The target was an RNA-binding protein from Flavobacteriales.

Target sequence: MKRIRKTERINVMLNDFMNQEKISDGIFNVKINEAWKKSVGKNIYKYTKSVNLKDNILYIEVDNPILKHEILYSKQKIIDMLNEEINEKIIDKIILR

Starting antibody Fv, with heavy (HC) and light (LC) variable domains each numbered sequentially: VH: EVQLVESGGGLMRPGGSLKLSCAASGFSFKFYDMSWVRQTPEKRLEWVAYIKQDGDEKYYADTEKGRFTISRDNAKNTLYLQLSSLKIEDTAMYYCVRSSLLLNGFEYWGQGTSVTVSS VL: DIKMTQSPSSMYASLGERVTFTCKASQDIDNRLSWFQQRPGKSPKTLIYRASFLEDGVPSRFSGSGSGQDYSLTISSLEYEDMGVYFCLQTRTFPFTFGGGTKLELK

All structures and binding effects below were computed and should not be taken as experimental findings.

## Candidate 1

HC L103→V shortened a CDR-H3 side chain that packed against target M81. Scored against the target, the variant showed a large predicted gain in affinity and replaced the starting design as the reference. Valine kept the M81 contact, and LC N31 gained a hydrogen bond to target E84. The smaller side chain may have let both chains settle against this helix.

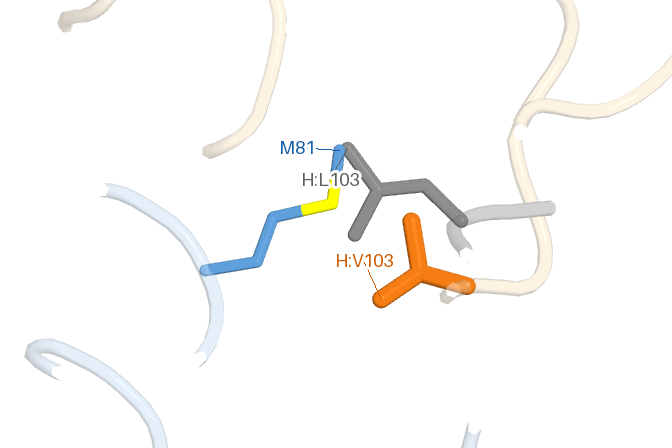
HC L103→V beside target M81, with the old side chain gray, the new one orange and the target blue. Here and below, any dashes link polar atoms that lie close in one sampled model; only those that persist from model to model count as bonds in the text.

## Candidate 2

HC K30→Q + HC F31→L + LC R32→H altered CDR-H1 and CDR-L1. The original residues made, respectively, a backbone hydrogen bond to target N43, packing contacts with target N43, I44, Y47 and L67, and a salt bridge with target E85. Following these substitutions, the complex was predicted to be less stable, and the reference stood. Glutamine only grazed N43, leucine packed on just L67 and E70, and histidine lost the salt bridge. Any of these losses could have outweighed a new salt bridge between HC D54 and target K42.

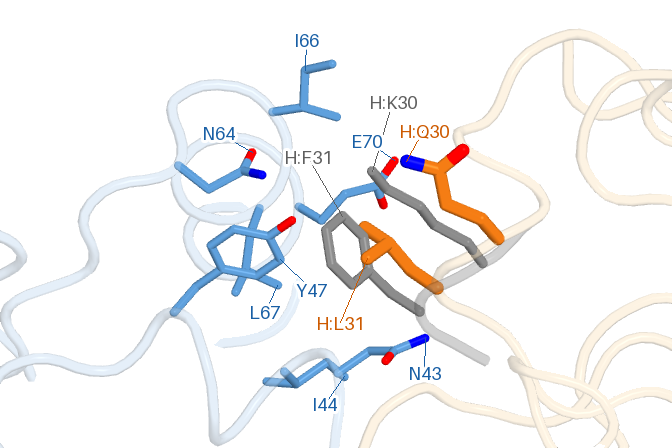
HC F31→L + HC K30→Q near target N43, I44, Y47, L67 and E70.

## Candidate 3

HC S28→R + HC Y32→R + HC L101→S replaced three residues touching target E70. The first two, in CDR-H1, hydrogen-bonded to it, while the CDR-H3 leucine also packed on target I44 and I71. The variant was predicted to bind worse and was dropped. The pose shifted: HC R28 had no stable contact, HC R32 lay against target Y73, and HC S101 scarcely reached the target. Added positive charge apparently could not replace the fit around E70.

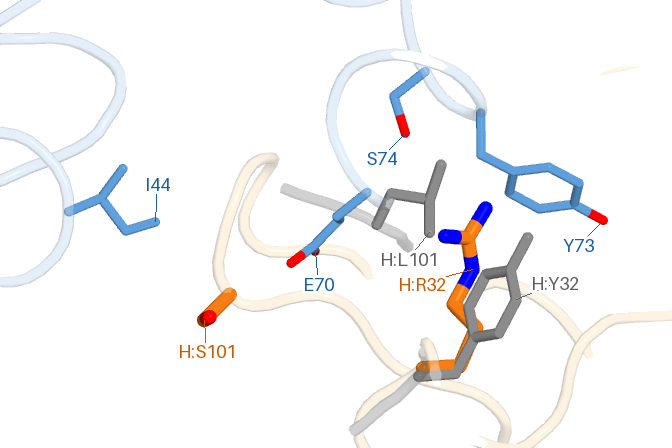
HC L101→S + HC Y32→R near target I44, E70, Y73 and S74, with the old binder overlaid on the new pose.

## Candidate 4

HC S28→K changed only the serine, which packed on target E70 and hydrogen-bonded to it through both backbone and side chain. The computed result was a large loss in affinity, and the substitution was discarded. No reliable binding pose emerged. Although lysine can pair with glutamate, this site probably needed serine's short reach and hydroxyl group.

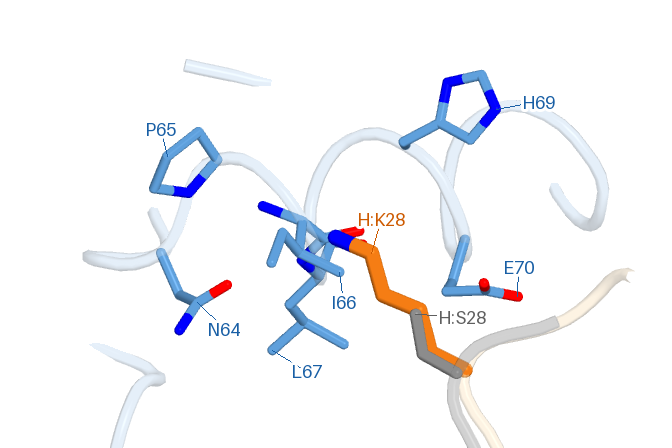
HC S28→K overlaid on the earlier design's pose, near target I66, H69 and E70.

## Candidate 5

LC E55→M replaced a CDR-L2 glutamate that formed a salt bridge with target K77. The modelled complex was less stable, so glutamate stayed. Methionine still packed against K77, but nonpolar contact was probably a poor exchange for charge pairing.

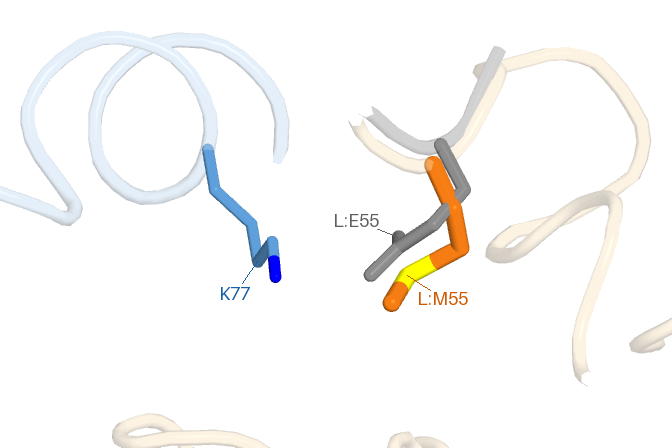
LC E55→M beside target K77.

## Candidate 6

LC D30→S removed a charge from a CDR-L1 position without persistent target contacts. The variant was expected to bind about as well as the reference and was not adopted. Serine also made no contact, consistent with a position outside the interface.

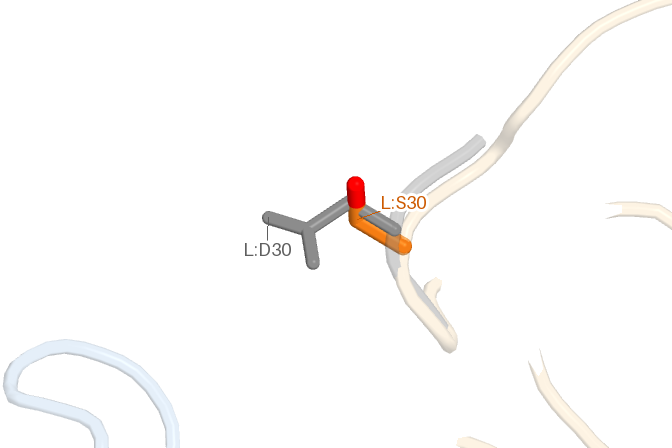
LC D30→S, with no target residue close enough to be drawn.

## Candidate 7

HC S100→M enlarged a CDR-H3 residue that only brushed target M81. Predicted affinity was essentially unchanged, and the reference was retained. Methionine found no steady partner, so its added hydrophobic surface apparently went unused. A new salt bridge between LC D56 and target K77 brought no evident benefit.

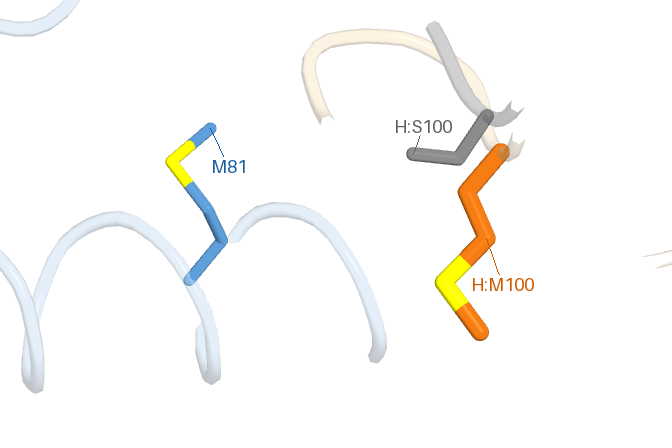
HC S100→M near target M81.

## Candidate 8

HC F31→M replaced the CDR-H1 ring that packed on target N43, I44, Y47 and L67. Following the substitution, the complex was predicted to be far less stable, and phenylalanine was kept. The variant could not be placed on the target with confidence. Together with the leucine in candidate 2, this suggested that the patch needed a broad, rigid ring rather than hydrophobicity alone.

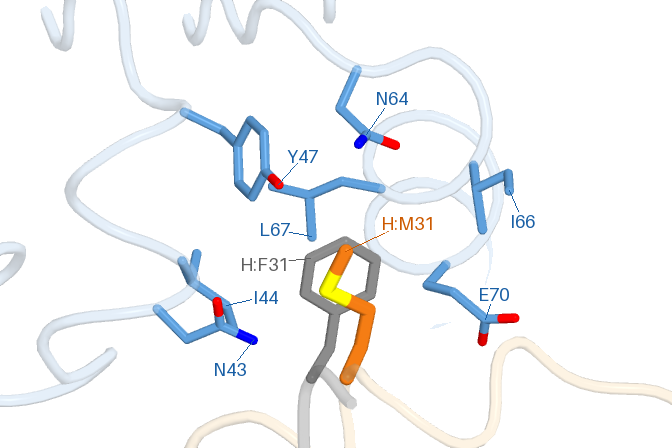
HC F31→M near target N43, I44, Y47 and L67.

## Candidate 9

HC L101→V shortened the CDR-H3 leucine lying against target I44, E70 and I71. The variant was predicted to bind worse and was set aside. Valine packed on target S39 and V40 instead, while HC Q53 lost its hydrogen bond to the target I44 backbone and HC L102 left target M81. Leucine's length probably held the loop in place between the target helices.

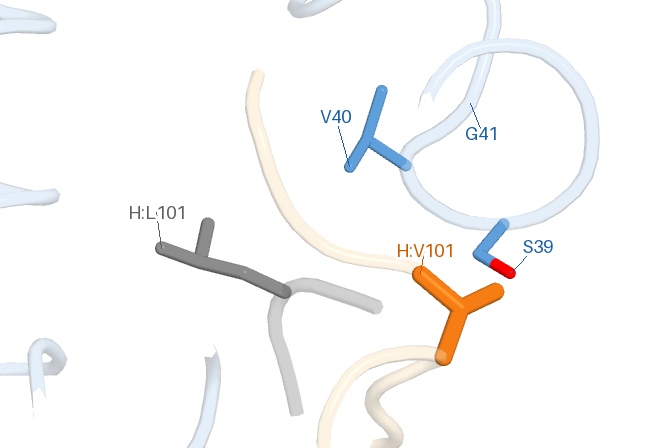
HC L101→V near target S39, V40 and G41, with the old binder overlaid on the new pose.

## Candidate 10

HC S28→H + HC K30→S + HC Q53→K spanned CDR-H1 and CDR-H2. The first two positions hydrogen-bonded to target E70 and N43, respectively, and the glutamine to the backbone of target V40, N43 and I44. Scoring predicted a large loss in affinity, leaving the reference unchanged. HC S30 kept its bond, but HC H28 merely packed on target I66 and E70, HC K53 bonded only to V40, and HC F31 lost target Y47. The missing hydrogen bonds likely contributed, although no single substitution could be blamed.

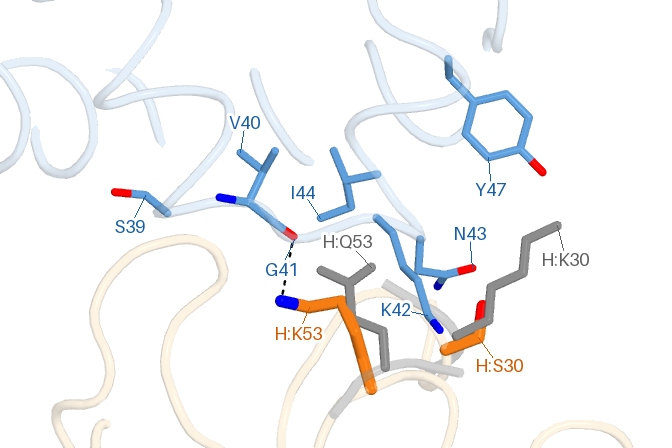
HC Q53→K + HC K30→S near target V40, N43, I44 and Y47.

## Candidate 11

HC Q53→D + HC V103→G + HC G105→T combined a CDR-H2 change with two in CDR-H3. The glutamine bonded to the backbone of target V40, N43 and I44, the valine packed on target M81, and the glycine had no lasting contact. The complex was predicted to be far more stable, and this candidate became the reference.

HC D53 hydrogen-bonded to the backbone of target K42 and N43 at the start of a helix, where exposed amide groups generally suit a carboxylate. HC T105 took over the M81 packing that HC G103 largely gave up. HC L102 also reached target L82, while LC R50 lost its salt bridge to target E84 and bonded to the M81 backbone. The three substitutions were not tested separately, so the credit belonged to the set.

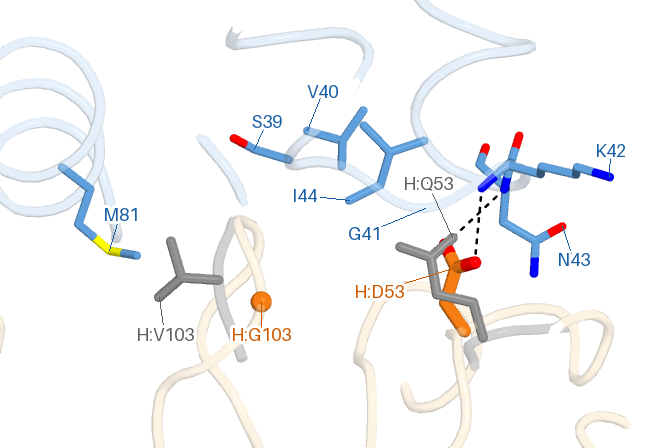
HC Q53→D + HC V103→G near target K42, N43, I44 and M81.

## Candidate 12

HC L102→F enlarged a CDR-H3 residue nestled among target W36, S39, I78, M81 and L82. The variant was predicted to bind about equally well and was not carried forward. Phenylalanine kept those contacts and added target V40, but HC K30 and HC F31 lost touch with target N43. The pocket seemed to accept the ring, with gains and losses perhaps cancelling.

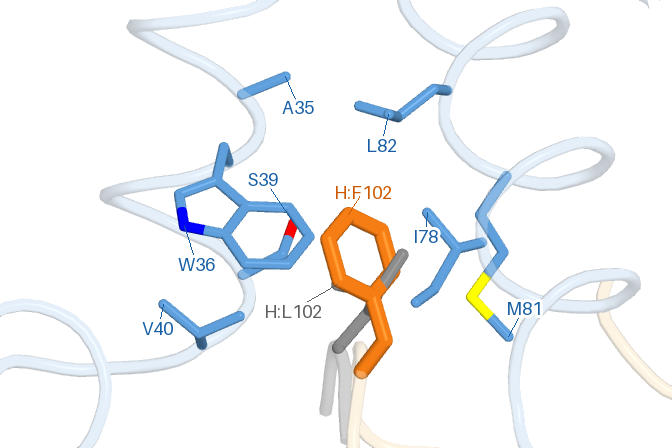
HC L102→F among target W36, V40, I78, M81 and L82.

## Candidate 13

HC K30→I replaced a CDR-H1 lysine whose contact was a backbone hydrogen bond to target N43. Scored against the target, the variant showed a predicted gain in affinity and became the reference. Isoleucine made the same bond and nothing new, so the contacts did not explain the gain.

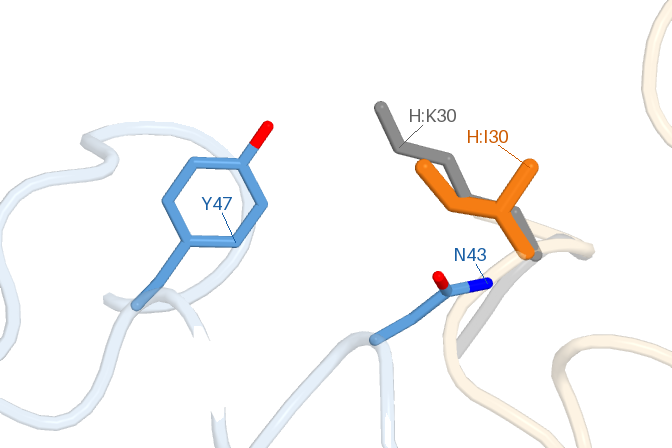
HC K30→I near target N43 and Y47.

## Candidate 14

LC E55→M was tested again on the updated reference, where the glutamate still paired with target K77. The complex was again predicted to be less stable, and the substitution was rejected. Methionine only packed on K77, and LC F53 lost contact with target E84. The same result in two backgrounds supported a role for the salt bridge.

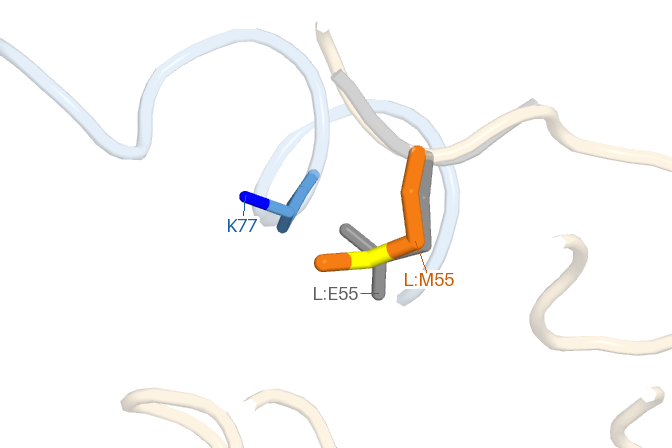
LC E55→M next to target K77.

## Candidate 15

LC R32→K exchanged the CDR-L1 arginine paired with target E85 for another basic residue. Modelled binding was about the same, and arginine was retained. Lysine formed salt bridges with both target E84 and E85, suggesting that positive charge mattered more here than side-chain shape.

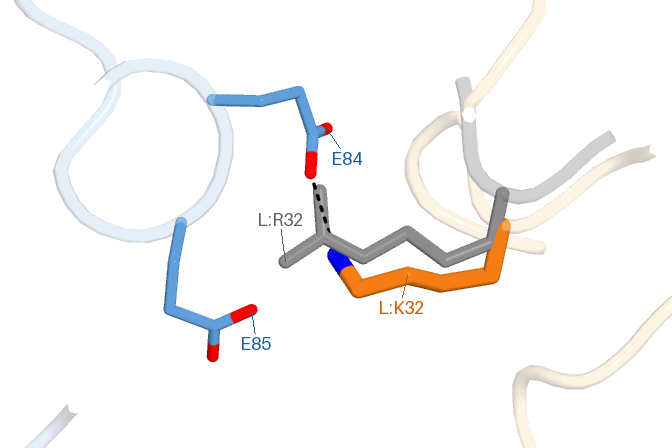
LC R32→K beside target E84 and E85.

## Candidate 16

HC I30→V + HC L101→G + LC F53→W affected three loops. The isoleucine's backbone bonded to target N43, the leucine packed on target I44, E70 and I71, and the CDR-L2 phenylalanine lay on target D80 and E84. Predicted affinity fell, and the reference stood. Valine kept the bond, tryptophan retained only D80, and glycine made little contact. HC L102 moved into the vacated site, abandoning target W36, S39 and M81. This suggested that one leucine could not serve both sites, though the other substitutions may have contributed.

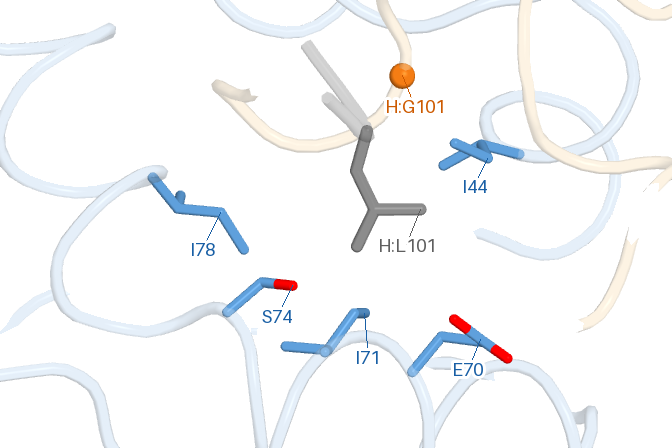
HC L101→G near target I44, E70 and I71.

## Candidate 17

HC S28→R + HC D53→R + HC L101→P replaced the serine bonded to target E70, the aspartate bonded to the backbone of target K42 to I44, and the leucine packed on target I44, E70 and I71. The complex was predicted to be far less stable, and the set was discarded. No credible pose was obtained. Plausible causes included arginine's bulk at HC 28, a positive charge facing the helix start, and proline's constraint on CDR-H3.

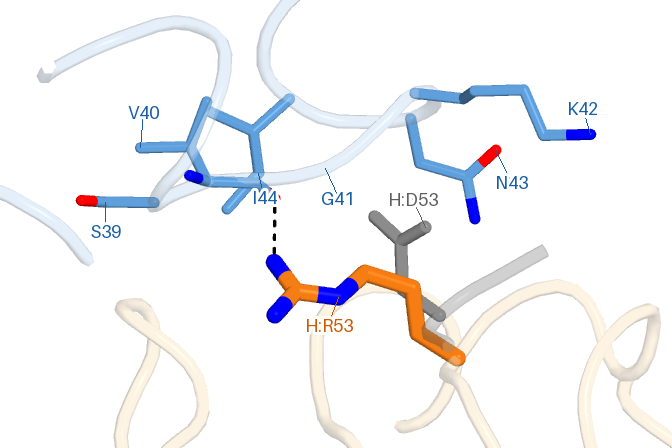
HC D53→R near target G41, K42, N43 and I44.

## Final design and target preferences

Candidate 13 was the best overall and was predicted to bind far better than the starting design. It carried HC K30→I + HC Q53→D + HC L103→G + HC G105→T.

Final sequence: VH: EVQLVESGGGLMRPGGSLKLSCAASGFSFIFYDMSWVRQTPEKRLEWVAYIKDDGDEKYYADTEKGRFTISRDNAKNTLYLQLSSLKIEDTAMYYCVRSSLLGNTFEYWGQGTSVTVSS VL: DIKMTQSPSSMYASLGERVTFTCKASQDIDNRLSWFQQRPGKSPKTLIYRASFLEDGVPSRFSGSGSGQDYSLTISSLEYEDMGVYFCLQTRTFPFTFGGGTKLELK

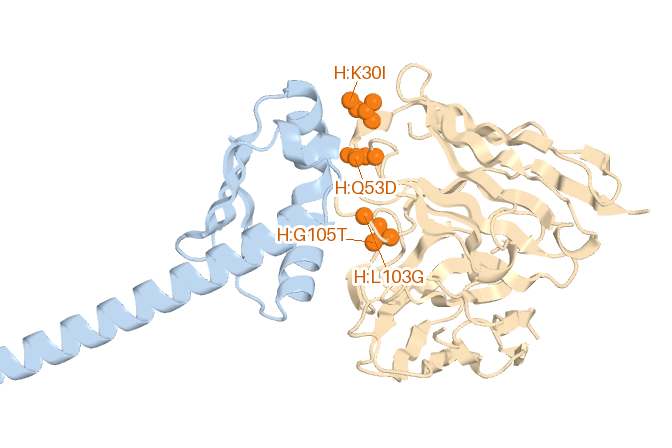
The final complex, with the target pale blue, the binder pale orange and side chains differing from the start as orange spheres.

The predictions favored a hydrophobic center: an aromatic ring at HC 31 against target I44, Y47 and L67, leucine at HC 101 against target I44 and I71, and leucine or phenylalanine at HC 102 against target W36, I78, M81 and L82. Isoleucine was preferred to lysine at HC 30, and valine to leucine at HC 103. Glycine at HC 103 was favored as part of a set with HC T105 on target M81 and HC D53 at the target K42 helix start.

Around this center, the preferred designs kept HC S28 and HC Y32 hydrogen-bonded to target E70, an acidic LC 55 facing target K77, and a basic LC 32 facing target E85. The predictions argued against bulky or basic residues at HC 28, loss of the HC 31 ring, shortening HC 101 and neutralizing LC 55. Basic residues at HC 53 also fared poorly, though they were tested only in combinations.